# Editing a minibinder against gamma-glutamylcyclotransferase

Our target is gamma-glutamylcyclotransferase from Methylophaga.

Target sequence: MSEAGQKGQTAQRGKVLYFAYGSNMSSRRLQARVPSAEVYARAVLQGHQLRFHKHSLVDDSAKCDAYQTGNPDDLTRGVLFLFDAEEQAELDMCEGEGYKVVQVEVETEDGQRLEALTYLAVLLEPGLSPYPWYKRHVLEGAREHMLPAEYIAWIESVVTQEDRNRERCERELAIYR

Starting binder, the first running best: QRKMTYEEFLAAVRRFFDLFDEYKASGLDRDIYDQIVRVMEPMKRYVRDNGLKIEDYIGHTDDQ

Predicted structure:
């Protein structure tokens, strides 16, 4: 039975609507792993705050989380992408076990409320800092989609730690040369 | 220090995933979190020493 509360929700057949709020806001970065990804809209996730506190066990640095604070004044800003559903398994594998896959309700700039897939951190280490190249991915995505200047300025202010693996730094930033 | 064999490495990978299942079922128990961190140390040493990529075994963990 169709409910009136489903009005305005759009999920195209065979497609996944995905809310990216961290490094995956960079279209080129996301498309390297999820080739069918296309920008749908900018959106916000209410009651959540962007945090750099997800523990990467691979490199021992902080990655993004949309931390649920429960405060309605908190917003995590991001980008909705549409991608082919068969590619979700690859994205799940890229995100790994330190994230959980969830459905969230986000709001677009024109007030449309949509259900979207996203990844929320389960492996948290608040004292950890991101590497400069990871923060660069988040900034490049935020700038690409013209997120508000004050939001970008806050991301710019996040303290980073040195990544001593120079090959990784060069590899990660190569897509922006 | 004694070198981990490939079979021991694969067992550590299975242990890693088993620990995550327990971790999520426990409501993110901090003691299990610490066990996950501890099992990662020898795994990272093994892949480094053998020219392998940890991502090929446990997935990428830095991507949201």
């Amino acid at each position: 039975m169709s409910e009136a509360g489903q009005k305005g929700q759009t999920a195209q057949r065979g497609k996944v609507l995905y809310f990216a709020y961290g490094s995956n806001m960079s279209s080129r970065r996301l498309q390297a792993r999820v080739p069918s990804a296309e920008v749908y809209a900018r959106a916000v996730l209410q009651g959540h705050q962007l945090r750099f506190h997800k523990h990467s066990l691979v490199d021992d640095s902080a990655k993004c989380d949309a931390y649920q604070t429960g405060n309605p004044d908190d917003l995590t800003r991001g980008v909705l992408f549409l991608f082919d559903a068969e590619e979700q398994a690859e994205l799940d594998m890229c995100e790994g076990e330190g994230y959980k896959v969830v459905q969230v309700e986000v709001e677009t700039e024109d007030g449309q409320r949509l259900e979207a897939l996203t990844y929320l951190a389960v492996l948290l280490e608040p004292g950890l800092s991101p590497y400069p190249w990871y923060k660069r991915h988040v900034l490049e995505g935020a700038r690409e989609h013209m997120l508000p200047a004050e939001y970008i300025a806050w991301i710019e202010s996040v303290v980073t730690q040195e990544d001593r693996n120079r090959e990784r730094c060069e590899r990660e930033l190569a897509i922006y040369r | 220090q004694r070198k981990m064999t490939y079979e021991e490495f694969l067992a550590a990978v299975r242990r890693f995933f088993d620990l995550f299942d327990e971790y999520k079922a426990s409501g993110l128990d901090r003691d299990i979190y610490d066990q996950i961190v501890r099992v990662m140390e020898p795994m990272k040493r093994y892949v480094r020493d053998n020219g392998l990529k940890i991502e090929d075994y446990i997935g990428h963990t830095d991507d949201q």

Every structure and every effect in this talk is computed from a predicted model of the interface, and no experiment has confirmed any of it.

## 1. F to K at position 20, R to H at position 30

The binder's F20 sits in its first helix and packs against the target's L57, E97, G98 and L123. R30, in the second helix, forms a salt bridge with the target's E125. Both are replaced at once.

Mutant F to K at position 20 with R to H at position 30; predicted target binding strongly diminished. The running best stays.

The model finds no reliable placement for this candidate, so there are no new contacts to read. A likely factor is that lysine puts a charge where a greasy ring used to pack, but the two replacements can't be separated.

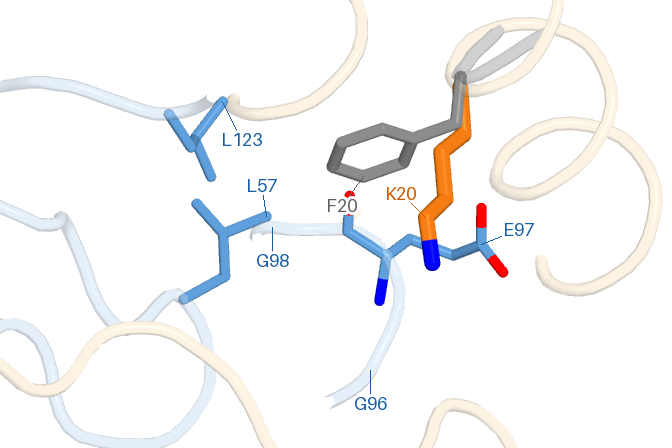
F to K at position 20, laid onto the earlier design's pose: old side chain gray, new one orange, target residues L57, G96, E97, G98 and L123 blue. These views use one predicted model apiece and draw its polar contacts as dashes; some don't hold up in repeat predictions, and the text doesn't count them.

## 2. F to R at position 17, I to V at position 54

F17, in the binder's first helix, packs on the target's E97. I54, in the third helix, packs on the target's V58.

If both replacements are applied to the binder, binding is predicted to go down. We keep the running best.

V54 still packs on V58, but R17 holds no steady contact with the target. Arginine's charge might have seemed a match for E97, yet the model shows no such pairing. Nearby, the binder's K24 loses its hydrogen bond to the backbone of E97, and H60 loses its contact with C94. My tentative reading is that the lost aromatic contact at 17 matters more than the small trim at 54.

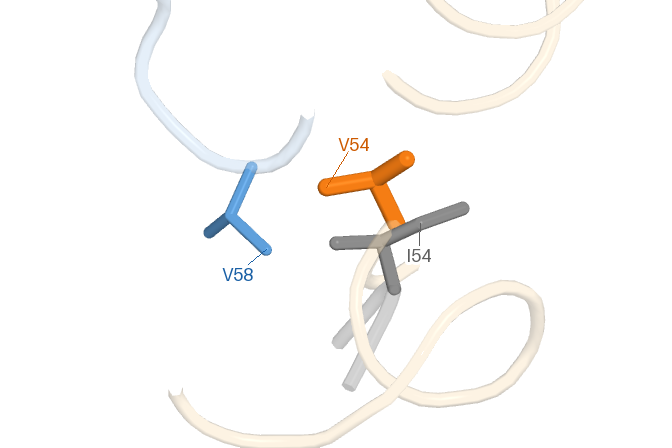
I to V at position 54, with the target's V58.

## 3. L to A at position 28, K to R at position 44

L28 lies in a binder loop and packs on the target's V122. K44, in the second helix, forms a salt bridge with the target's D60 and hydrogen-bonds to the backbone of L57.

Given L to A at position 28 and K to R at position 44, the variant is expected to fall short of the running best in binding the target. It is not carried forward.

R44 keeps both of lysine's interactions. A28 has no steady contact, probably because its side chain is too small to fill the space against V122. That points towards position 28, without proving it.

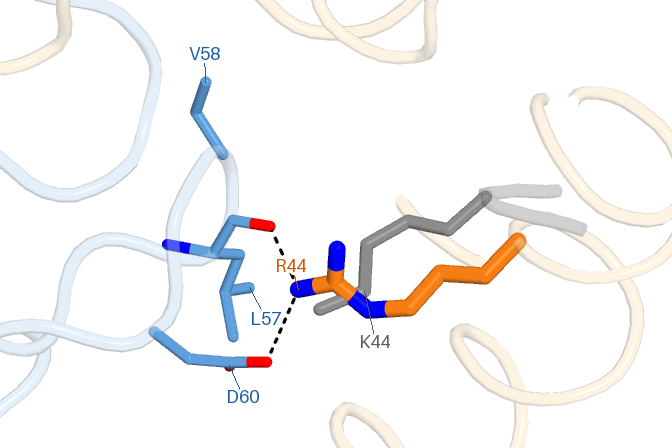
K to R at position 44, with the target's L57, V58 and D60.

## 4. F to V at position 20, K to Y at position 24, H to G at position 60

Three replacements this time. F20 has the broad packing we saw at the start. K24, in the same helix, makes a salt bridge with the target's E97 and a hydrogen bond to its backbone. H60, in a loop near the binder's end, packs on the target's C94.

Mutant with V20, Y24 and G60; predicted target binding diminished. The running best holds.

V20 keeps only its contact with E97. Y24 now packs on the target's K100 and V122, and G60 pairs backbone to backbone with M93. The smaller valine covering less of the surface is a plausible reason for the loss, though three changes are tangled together here.

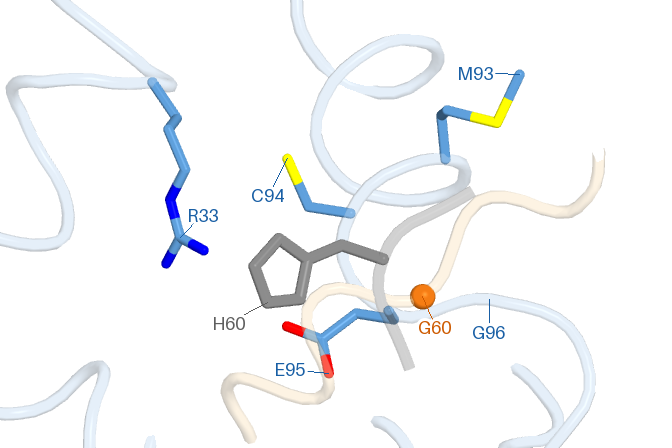
H to G at position 60, with the target's R33, M93, C94, E95 and G96.

## 5. F to V at position 20, K to Y at position 24

This is the previous candidate without the glycine: H60 stays. The old contacts of F20 and K24 are the ones just described.

If these two replacements are applied to the binder, binding is predicted to go down, and by a large margin. The running best is unchanged.

There is no dependable pose, so no new contacts can be listed. The comparison is still useful. The two candidates differ only at position 60, and the one with glycine falls less far. In this pairing, then, G60 appears to help.

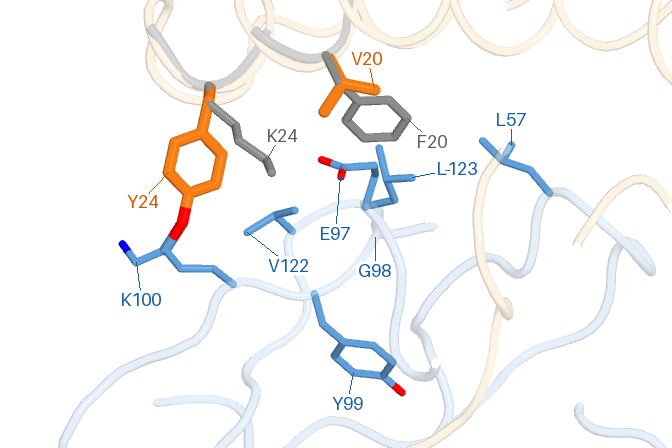
F to V at position 20 and K to Y at position 24, with the target's L57, E97, G98, Y99, K100, V122 and L123.

## 6. T to W at position 61, Q to H at position 64

Both positions lie in the binder's closing loop. T61 uses its backbone to hydrogen-bond to the target's K54. Q64 hydrogen-bonds to Y18 through its side chain, packs on Y21 and Y99, and makes backbone hydrogen bonds to S23, E95, Y99 and Y134.

Given T to W at position 61 and Q to H at position 64, the variant is expected to fall short of the running best in binding the target. It is set aside.

On paper the contacts look richer. W61 spreads over L57, V58, G96, E97, G98 and L123, while H64 hydrogen-bonds to Y18, Y21 and E95. T61's backbone bond to K54 is gone, but the contacts don't really explain the result. More touching is not automatically better.

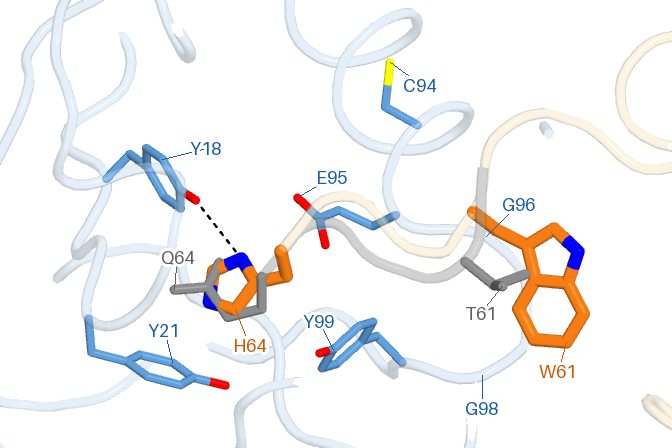
T to W at position 61 and Q to H at position 64, with the target's Y18, Y21, C94, E95, G96, G98 and Y99.

## 7. K to Y at position 44, D to Y at position 62

K44 bridges to the target's D60 and hydrogen-bonds to the backbone of L57. D62, in the closing loop, packs on S56 and K63, with D59's like charge nearby.

Mutant with Y44 and Y62; predicted target binding diminished. The running best remains.

The whole binder shifts. Y44 packs on L57, V58 and E97, and Y62 on C94, while the binder's F16, F17 and F20 lose contacts with L57 or E97. Tyrosine carries no charge to answer D60, which may contribute.

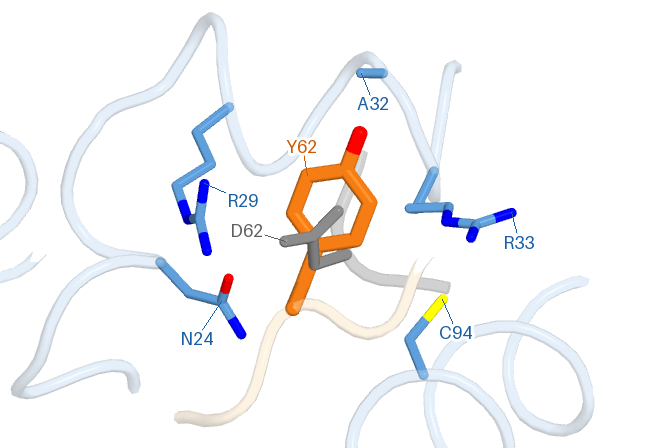
D to Y at position 62, the old binder laid onto the new pose, with the target's N24, R29, A32, R33 and C94.

## 8. F to Y at position 16, Q to E at position 64

F16, in the first helix, packs on the target's L57. Q64 has the dense network described two candidates ago.

If both replacements are applied to the binder, binding is predicted to go up. This candidate becomes the running best.

Y16 makes only slight contact with L57 and E97. E64 keeps Q64's network and adds a side-chain hydrogen bond to the backbone of Y21, despite sitting near the like charge of E95. That extra polar contact may be the gain, but Y16 arrived with it, so the credit stays shared.

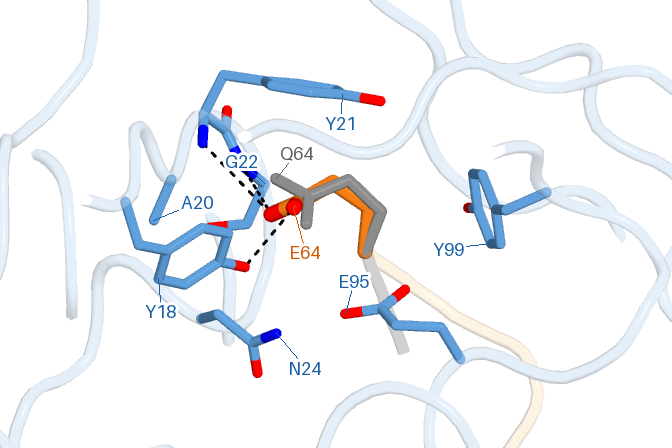
Q to E at position 64, with the target's Y18, A20, Y21, G22, N24, E95 and Y99.

## 9. Y to A at position 33, E to P at position 55

Y33, in the second helix, hydrogen-bonds to the target's H55 and E125 and packs on L123. E55, in the third helix, makes only light contact with V58.

Given Y to A at position 33 and E to P at position 55, the variant is expected to fall far short of the running best in binding the target. Nothing is carried forward.

No trustworthy pose emerges. Alanine has neither the ring nor the hydroxyl to replace what Y33 did, which probably hurts. Proline, a poor fit inside a helix, could equally be to blame.

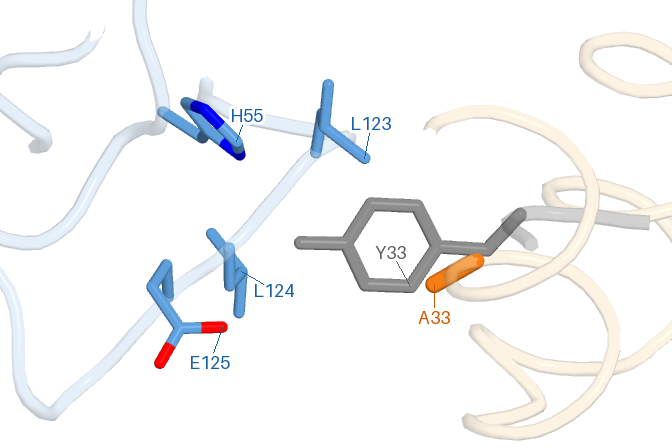
Y to A at position 33, with the target's H55, L123, L124 and E125.

## 10. K to Y at position 24, H to G at position 60

We have met both of these, but now F20 stays and the background has Y16 and E64. K24 still pairs with the target's E97, and H60 packs on C94.

Mutant with Y24 and G60; predicted target binding enhanced. It is the new running best.

Y24 hydrogen-bonds to the backbone of E97 and Y99 and packs on V122. G60 again pairs with the backbone of M93. Tyrosine can combine packing with a hydrogen bond, which may make up for the lost salt bridge. The same pair lost when V20 came along, which casts suspicion on that valine, though the backgrounds differ.

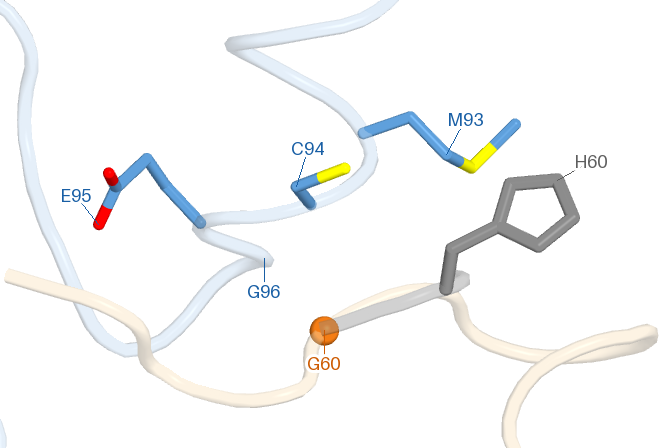
H to G at position 60, the old binder laid onto the new pose, with the target's M93, C94, E95 and G96.

## 11. M to Y at position 40, G to L at position 59

M40, in the second helix, packs on the target's L57. G59, in the closing loop, only grazes V58 and M93.

If both replacements are applied to the binder, binding is predicted to go down sharply. The running best stands.

Again there is no pose we can rely on. Both new side chains are bulkier, and crowding is a reasonable guess, but without contacts it is only that.

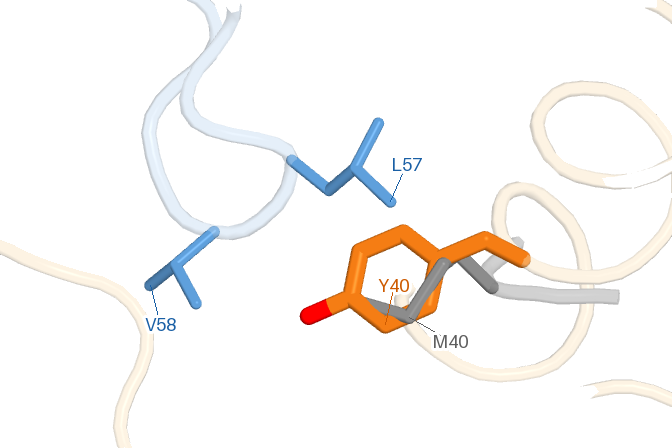
M to Y at position 40, with the target's L57 and V58.

## 12. F to S at position 17, E to L at position 64

F17 packs on the target's E97. E64 hydrogen-bonds through its side chain to Y18 and to the backbone of Y21 and G22.

Given F to S at position 17 and E to L at position 64, the variant is expected to fall far short of the running best in binding the target. It goes no further.

S17 makes no steady contact. L64 packs on E95, Y99 and Y119 and keeps some backbone hydrogen bonds, but its greasy side chain cannot form the hydrogen bonds E64 did. That is a likely part of the loss, alongside the missing ring at 17.

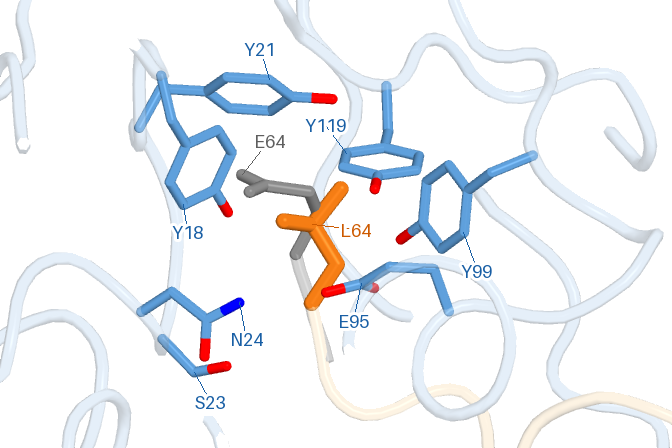
E to L at position 64, with the target's Y18, Y21, S23, N24, E95, Y99 and Y119.

## 13. L to E at position 28, Y to S at position 33

L28 packs on the target's V122. Y33 holds H55, E125 and L123.

Mutant with E28 and S33; predicted target binding diminished. We keep the running best.

E28 still packs on V122. S33 only brushes L123 and makes neither of the old hydrogen bonds, and the binder's F20 and Y23 also lose L123. Serine is probably too small to do tyrosine's job here, though E28 may share the blame.

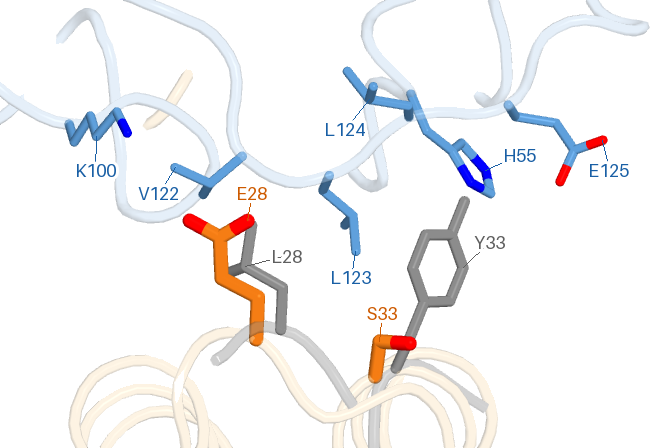
L to E at position 28 and Y to S at position 33, with the target's H55, K100, V122, L123, L124 and E125.

## 14. L to Y at position 28, G to H at position 51, I to V at position 54

L28 packs on V122, I54 packs on V58, and G51, in a loop, has no steady contact with the target.

If these three replacements are applied to the binder, binding is predicted to go up. This candidate becomes the running best.

Y28 keeps V122 and adds both packing and a hydrogen bond to the target's E3. V54 still packs on V58, and H51 touches nothing steadily. The binder's Y24 now hydrogen-bonds to E97's side chain and G98's backbone. Y28's larger, partly polar side chain offers the clearest explanation, but nothing isolates it.

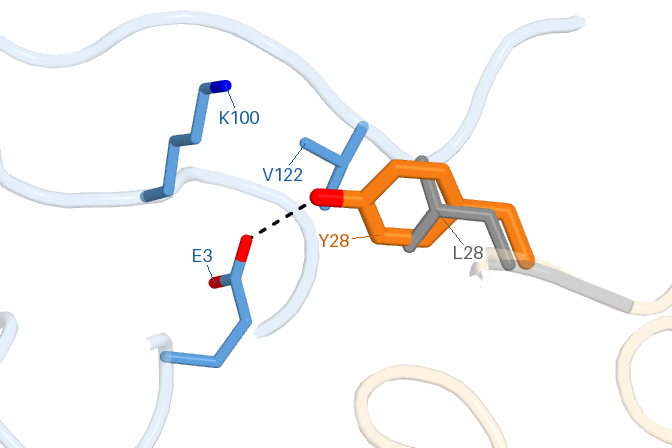
L to Y at position 28, with the target's E3, K100 and V122.

## 15. Y to E at position 16, D to L at position 63

Y16 packs on the target's E97. D63, in the closing loop, makes a salt bridge with K54, packs on K63 and Y99, and uses its backbone to hydrogen-bond to S23.

Given Y to E at position 16 and D to L at position 63, the variant is expected to fall far short of the running best in binding the target. It is dropped.

E16 has no steady contact. L63 keeps the backbone bond to S23 and packs on R33 and C94, but uncharged leucine can't pair with K54. The binder's D62 picks up that salt bridge, evidently without rescuing the design.

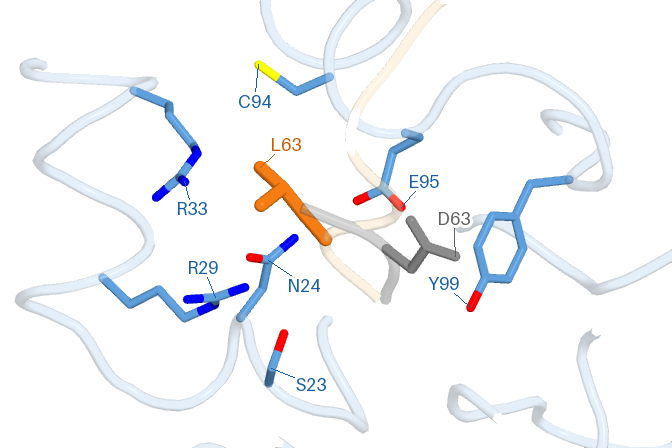
D to L at position 63, with the target's S23, N24, R29, R33, C94, E95 and Y99.

## 16. F to Y at position 17, Y to D at position 28

F17 packs on E97. Y28 packs on E3 and V122 and hydrogen-bonds to E3.

Mutant with Y17 and D28; predicted target binding diminished. The running best is unchanged.

Y17 still packs on E97, whereas D28 has no steady contact. Aspartate is short, and its negative charge is a poor match for E3, so position 28 looks the likelier source of the loss.

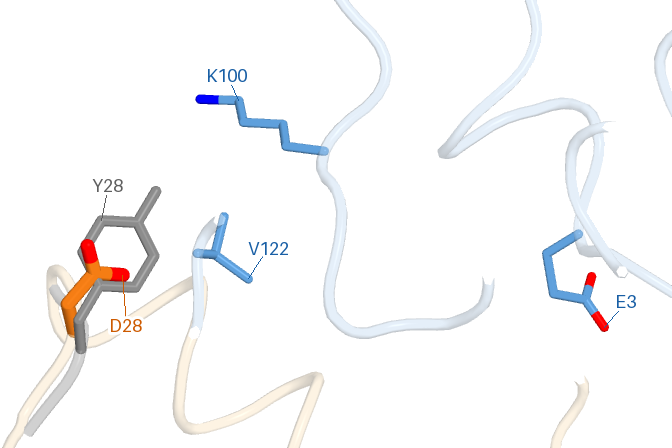
Y to D at position 28, with the target's E3, K100 and V122.

## 17. M to D at position 40, D to Y at position 63

M40 packs on L57, and D63 holds K54, K63, Y99 and S23 as before.

If both replacements are applied to the binder, binding is predicted to go down by a wide margin. The running best holds.

D40 still packs on L57 but brings a negative charge close to the target's D60. Y63 keeps only its backbone bond to S23. Unfavorable charge at 40 and the lost salt bridge at 63 could both contribute.

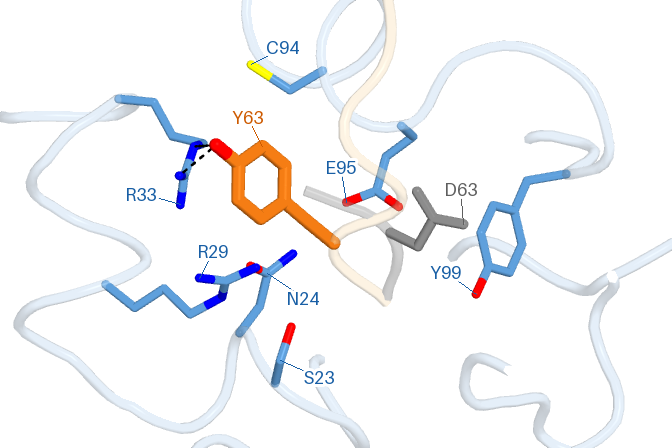
D to Y at position 63, with the target's S23, N24, R29, R33, C94, E95 and Y99.

## 18. Y to E at position 28, D to G at position 62

Y28 holds E3 and V122. In the running best, D62 forms salt bridges with the target's R29 and R33 and pairs backbone to backbone with C94.

Given Y to E at position 28 and D to G at position 62, the variant is expected to fall short of the running best in binding the target. It is not adopted.

E28 keeps V122 but loses E3. G62 keeps the backbone pairing, but with no side chain it cannot reach the two arginines' charges. Either loss might account for the drop.

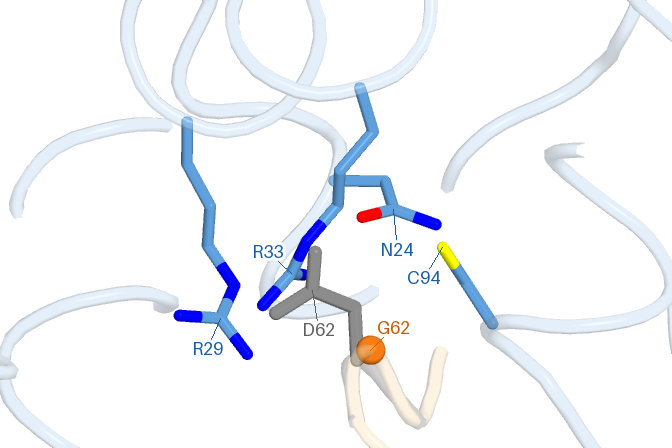
D to G at position 62, with the target's N24, R29, R33 and C94.

## What this target wants

The best design overall is the candidate with Y28, H51 and V54, which also carries Y16, Y24, G60 and E64. It is predicted to bind far better than the starting design.

Final binder sequence: QRKMTYEEFLAAVRRYFDLFDEYYASGYDRDIYDQIVRVMEPMKRYVRDNHLKVEDYIGGTDDE

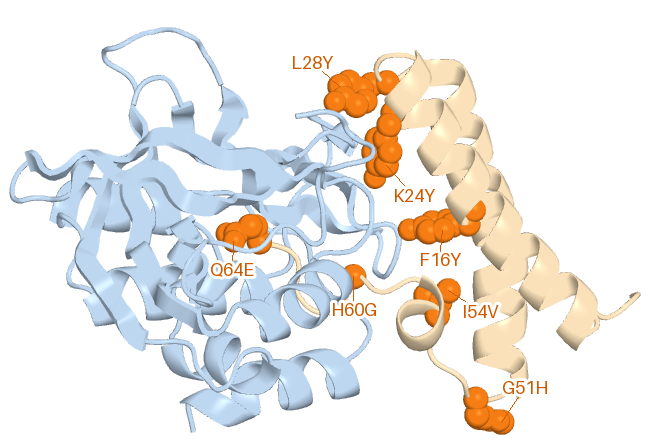
The whole final complex, target pale blue and binder pale orange, with the side chains that differ from the start as orange spheres.

The predictions favor an aromatic first helix. F20 covers L57, E97 and L123, and candidates with lysine or valine there all lose. F17 rests on E97; arginine and serine lose that contact, while tyrosine keeps it. Y24 works alongside F20 and G60.

Next, keep tyrosine at 28 and 33. Y28 reaches E3 and V122, and alanine, aspartate and glutamate all appear in weaker candidates. Y33 serves H55, E125 and L123, and neither alanine nor serine replaces it. In the same second helix, M40 suits greasy L57, and K44 answers acidic D60. Arginine at 44 keeps those contacts, so its losing candidate doesn't rule it out.

The closing loop wants acids at 62 and 63, facing R29, R33 and K54, and a small glycine at 60, the replacement with the cleanest comparison behind it. At 64, glutamate's hydrogen bonds look better than leucine's grease, even beside E95.

What to avoid: charge in place of F20's ring, small side chains at 28 and 33, new acids facing E3 or D60, and the loss of the loop's own acids. Extra contact alone is no guarantee, as W61 and H64 showed. Most of these replacements were made in combination, so treat each lesson as a predicted preference, still to be tested one position at a time.